Q: The target is large ribosomal subunit protein uL18 from Ehrlichia chaffeensis, or possibly one domain of it: MVYNCGTRLERRKKRVRLKLKRNSSLLRLSIFKSNRHFYVQLIDDKCGRTFASASTLEREVVALTNRRVNSDSVKIVAKLMSDRLNKLDNCKKFIFDRGLYKYTGIVSEFANELRSYGFEF

The starting design is an 84-residue minibinder: PTPREAAREMYRLMRAEPERPQEYFMAFFRRYALMFTDDQKDHLMELFAELRSAYEAGDMDRYYAILDDIKNAMIRYLRLAAAQ

Where does it sit?

A: Binder helices 2 and 3 lie against the target's strands, around Phe32 and Tyr39, and reach the neighboring loops. Target Arg36 and Arg49 bring positive charge to the site. All structures and outcomes here are model predictions, and experiments might show otherwise.

Q: Call the best design so far the parent. Is there any binding penalty from Arg20Pro?

A: Yes, a predicted penalty. In the parent, this loop arginine lies near target Arg49. Proline removes that like-charge pairing but restricts the backbone, which may not suit the loop. The variant has no reliable pose to check this against.

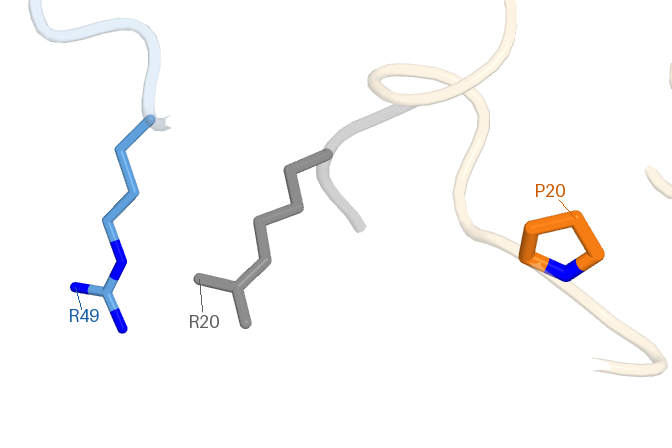
Arg20Pro is shown with target Arg49, with the old side chain gray, the new one orange and the target blue. Each close-up shows one of several predicted models, with close polar atoms joined by dashes; only those that persist from model to model count as bonds in the text.

Q: Is the binder improved by Asp39Phe?

A: It appears not; predicted binding worsens sharply. The helix 3 aspartate only grazes target Asn35, and the variant's placement is uncertain, so contacts don't explain such a large loss.

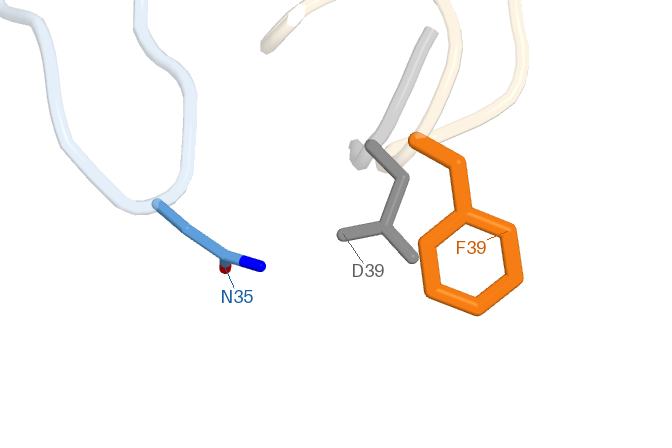
Asp39Phe is shown with target Asn35.

Q: Assume Arg20Glu+Glu23Ser is introduced. Is binding predicted to drop?

A: Yes, it is. Binder Glu23, in helix 2, rests against target Arg49 and hydrogen-bonds to the backbone of target Thr50. Serine may not keep that hold, but the variant docks unconvincingly and the two edits can't be separated.

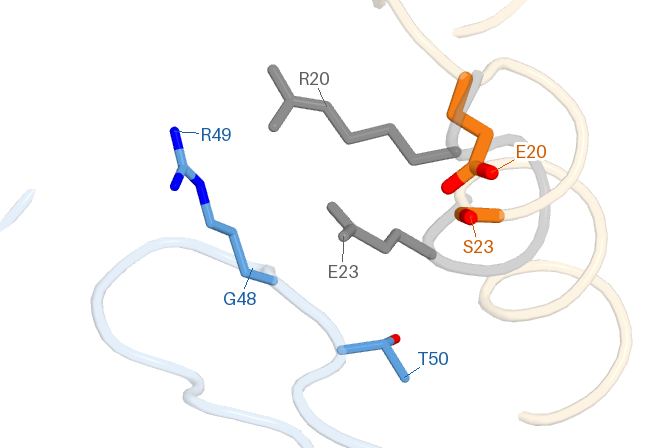
Arg20Glu+Glu23Ser is shown with target Gly48, Arg49 and Thr50.

Q: Any penalty from Arg20Asp?

A: Yes, modelled binding weakens. An acid near target Arg49 looks attractive on paper, yet no dependable pose emerges. Charge alone seems a poor guide here.

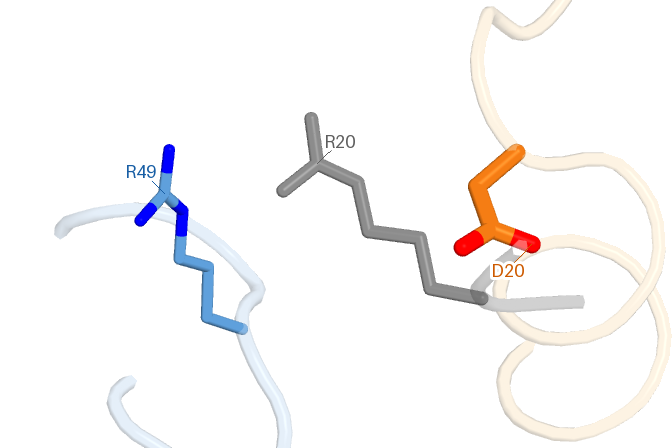
Arg20Asp appears with target Arg49.

Q: Does Glu46Gln improve the binder?

A: Apparently not; computed binding is far worse. The helix 3 glutamate leans on target His37 and hydrogen-bonds to it, whereas the variant can't be placed with confidence. Glutamine has nearly the same shape, so the negative charge probably matters.

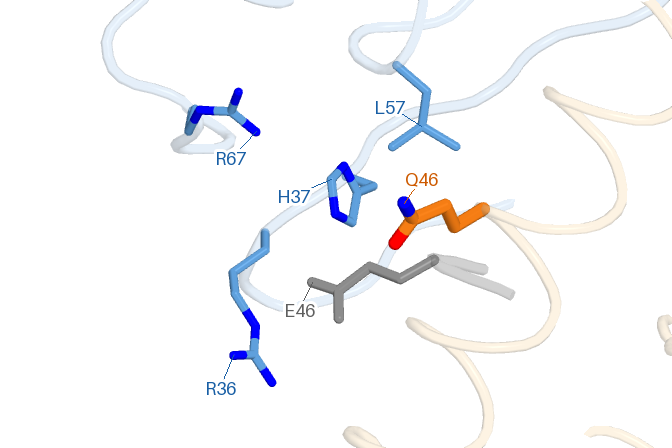
Glu46Gln is shown with target Arg36, His37, Leu57 and Arg67.

Q: With Asp42Asn, is binding expected to drop?

A: Yes, a drop is expected. Binder Asp42, in helix 3, sits against target Arg36 and His37, hydrogen-bonding to the target's Ser34 and Arg36 backbone. The variant's contacts are uncertain, but a neutral amide is plausibly a weaker partner for this basic patch.

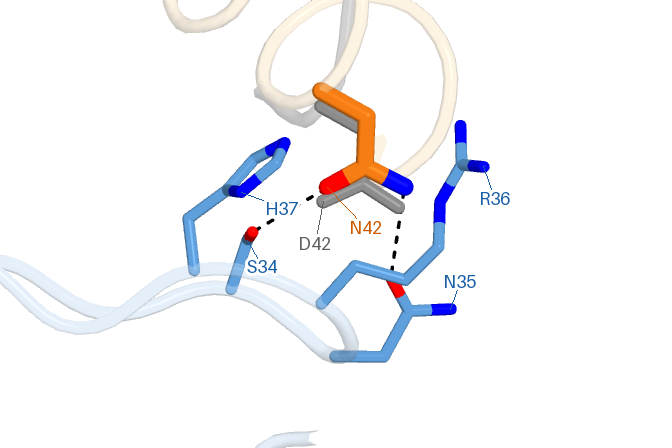
Asp42Asn is shown with target Ser34, Asn35, Arg36 and His37.

Q: Any binding penalty from Arg31Asn+Leu34Arg?

A: None is predicted, and no bonus either. In helix 2, binder position 31 gives up a glancing contact with target Leu100, while arginine at 34 lies against Leu100 as leucine does.

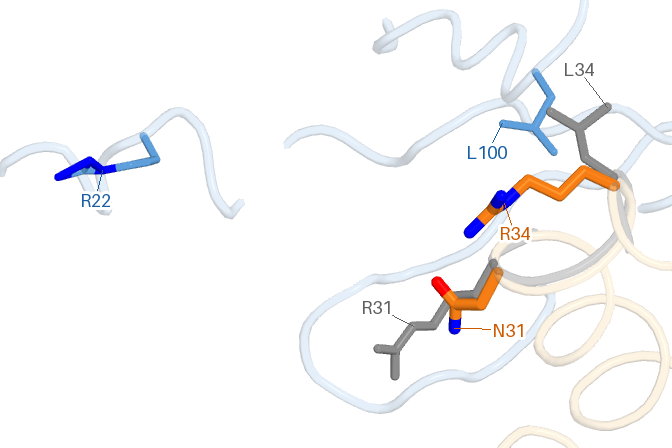
Arg31Asn+Leu34Arg is shown with target Arg22 and Leu100.

Q: Is the binder improved by Leu34Arg alone?

A: It appears not; predicted binding stays about level. Here the arginine only brushes target Leu100, suggesting that the leucine's packing contributes little.

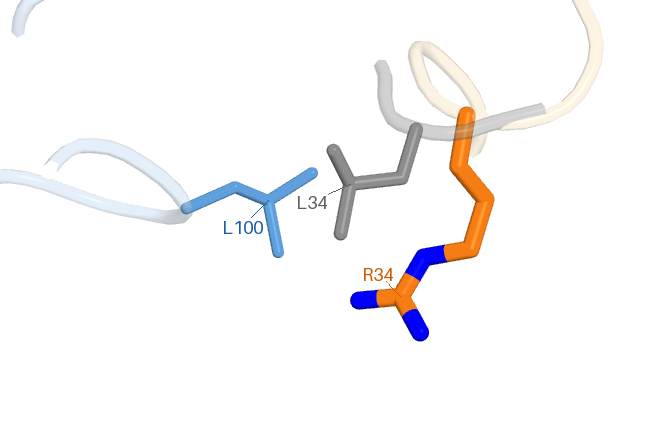
Leu34Arg appears with target Leu100.

Q: Suppose the edit is Glu23Asp. Is binding predicted to drop?

A: No, it's predicted to rise greatly. Aspartate keeps the contacts with target Arg49 and the Thr50 backbone, and adds packing against target Gly48 and a hydrogen bond to the Thr50 side chain. Binder Arg20 gains a hydrogen bond to the backbone of target Cys47, and binder Arg30 gains one to target Gln41. The shorter acid may let helix 2 seat more closely. This variant becomes the parent.

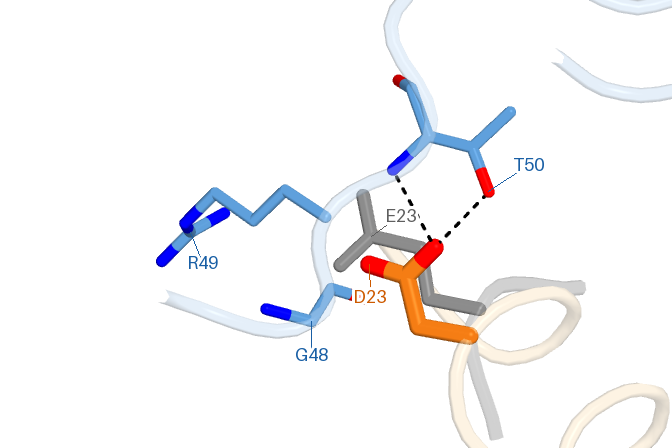
Glu23Asp is shown with target Gly48, Arg49 and Thr50.

Q: Any penalty from Asp23Thr?

A: Yes, a large predicted one. Threonine merely skims target Ile43 and Gly48. The hydrogen bonds to target Thr50, Cys47 and Gln41 just described disappear, and a new salt bridge from binder Arg30 to target Asp97 apparently can't compensate.

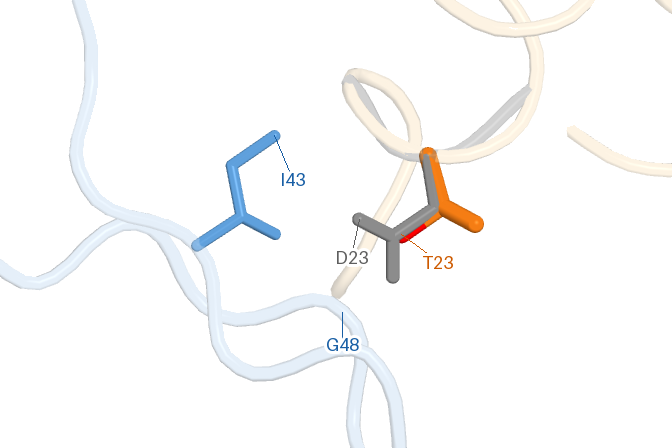
Asp23Thr is shown with target Ile43 and Gly48.

Q: Is Asp23Arg an improvement?

A: It appears not; modelled binding falls steeply, and no trustworthy pose remains. A long, positive side chain by target Arg49 probably both crowds and repels. Of the residues tried here, the short acid fares best.

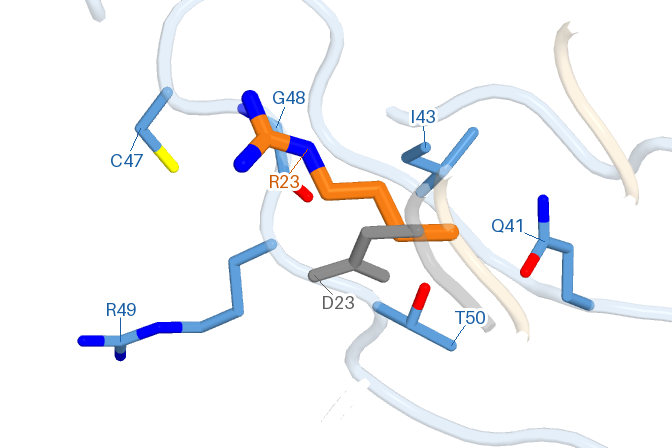
Asp23Arg is shown with target residues including Gly48, Arg49 and Thr50.

Q: Assume Lys41Met+His43Asp, both in helix 3. Does predicted binding drop?

A: Yes, it does. Methionine still touches target Phe32 but loses lysine's contact with target Ser34 and its hydrogen bond to the backbone of target Lys33. Binder position 43 has no lasting target contact either way. The missing amine is a plausible cause, though neither edit is tested alone.

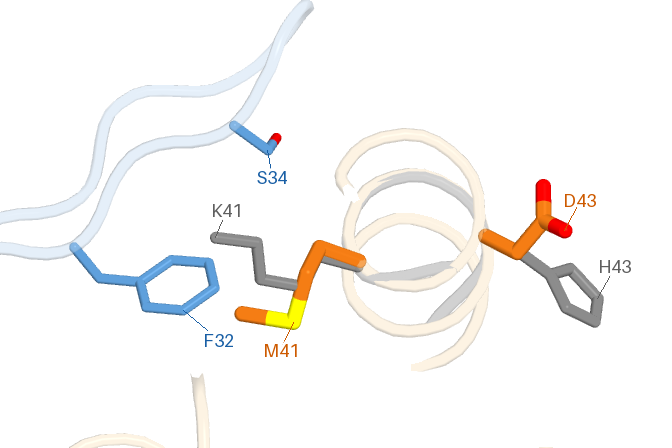
Lys41Met+His43Asp is shown with target Phe32 and Ser34.

Q: Any binding penalty from Ser53Tyr?

A: None; it's a predicted bonus. The helix 3 serine makes no steady contact, while tyrosine lies against target Arg59 and hydrogen-bonds to the backbones of target Leu57 and Arg59. Its reach seems to outweigh losses elsewhere, including binder Lys41's bond to target Lys33. The edit joins the parent.

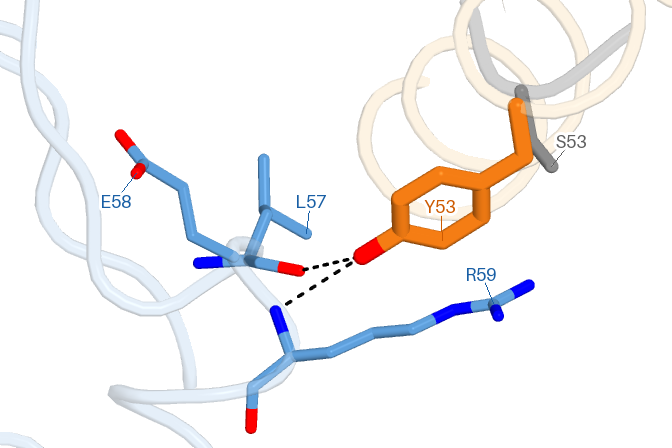
Ser53Tyr is shown with target Leu57, Glu58 and Arg59.

Q: Is this new parent improved by Arg20Asp?

A: It appears not; computed binding is much worse. Binder Arg20 now packs against target Arg49 despite their like charges. Aspartate holds no steady contact and the binder shifts, with its Met26 leaving target Gln41 and its Met45 leaving target Tyr39. The arginine may help keep the binder aligned.

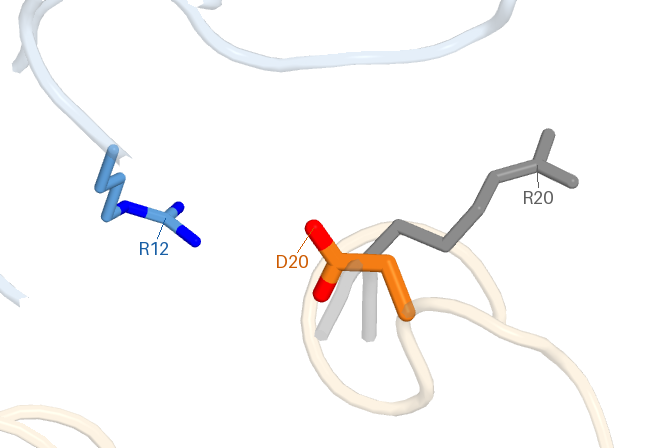
Arg20Asp is shown with target Arg12.

Q: If Ala49Leu is introduced, is binding expected to drop?

A: Yes, a steep drop is expected. Both side chains meet target Leu57 from helix 3, but with leucine, binder Tyr53 loses its hydrogen bond to that residue's backbone. Binder Lys41 regains its bond to target Lys33, yet the added bulk probably spoils a close fit.

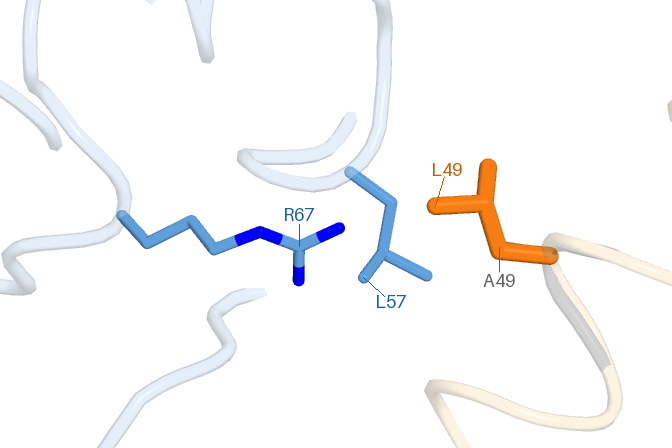
Ala49Leu is shown with target Leu57 and Arg67.

Q: Does Phe29Met carry a penalty?

A: No, it brings a predicted gain and is carried forward. Either side chain packs against target Phe32 from helix 2. With methionine, binder Phe48 also reaches target Tyr39, while binder Arg30 leaves target Ile43. A flexible chain may let the surfaces settle together better than a rigid ring does.

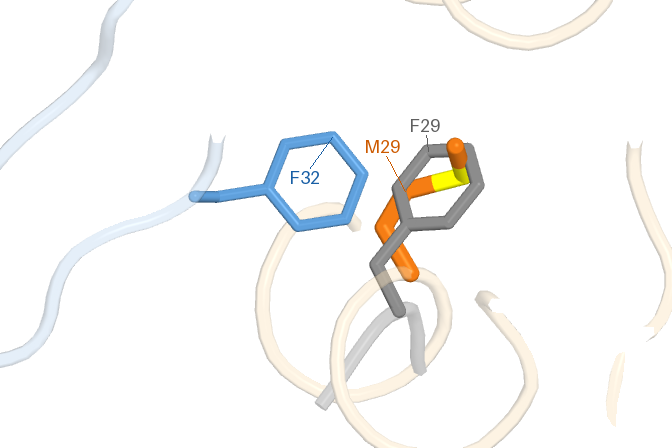
Phe29Met appears with target Phe32.

Q: Is the binder improved by Ala33Gln+Asp38Glu?

A: It appears so; predicted binding strengthens, and both edits are kept. In helix 2, alanine hardly reaches target Phe32, whereas glutamine packs against target Phe32 and Leu100 and hydrogen-bonds to target Tyr101. In helix 3, glutamate keeps the contact with target Asn35 and adds a hydrogen bond to its backbone. Binder Lys41 recovers its bond to target Lys33, while binder Tyr53 loses its bond to target Arg59. Longer reach may help at both positions, but neither edit can take sole credit.

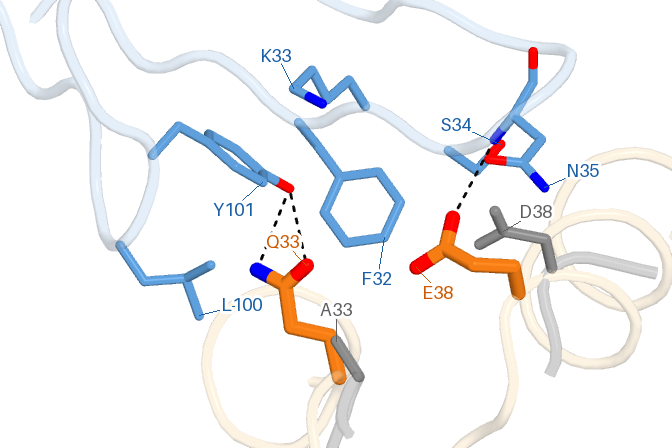
Ala33Gln+Asp38Glu is shown with target residues including Phe32, Asn35, Leu100 and Tyr101.

Q: Which design is best overall?

A: The one carrying Glu23Asp+Phe29Met+Ala33Gln+Asp38Glu+Ser53Tyr, which has a confidently modelled interface and is predicted to bind far better than the start: PTPREAAREMYRLMRAEPERPQDYFMAFMRRYQLMFTEDQKDHLMELFAELRYAYEAGDMDRYYAILDDIKNAMIRYLRLAAAQ

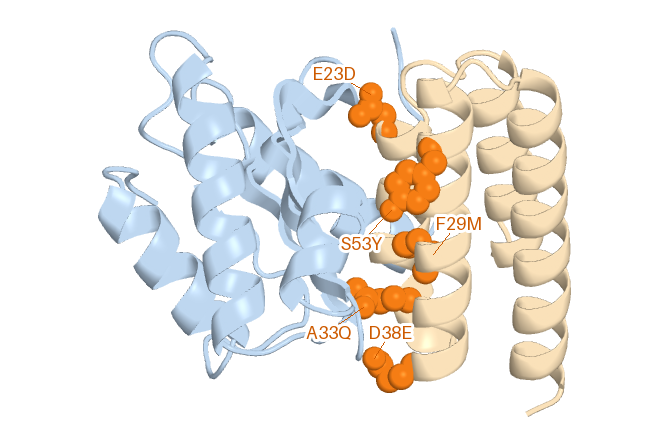
The whole complex shows the target in pale blue and the binder in pale orange, with side chains that differ from the start as orange spheres.

Q: What does this target want from a binder?

A: The predictions favor a hydrophobic center ringed by polar side chains of suitable length. Binder Met26, Met29, Met45 and Phe48 cover target Phe32 and Tyr39, with methionine preferred to phenylalanine at 29. Around them, the binder does best with a short acid at 23 for target Thr50, acids at 42 and 46 for target Arg36 and His37, and tyrosine at 53 for the backbone at target Leu57. Binder Gln33 and Glu38 are favored as a pair, and binder Arg20, Asp39 and probably Lys41 are worth keeping, while positions 31 and 34 seem tolerant.

The predictions argue against swapping the binder's acids at 42 and 46 for amides, adding bulk at 49, or replacing its Arg20 just because a like charge lies nearby.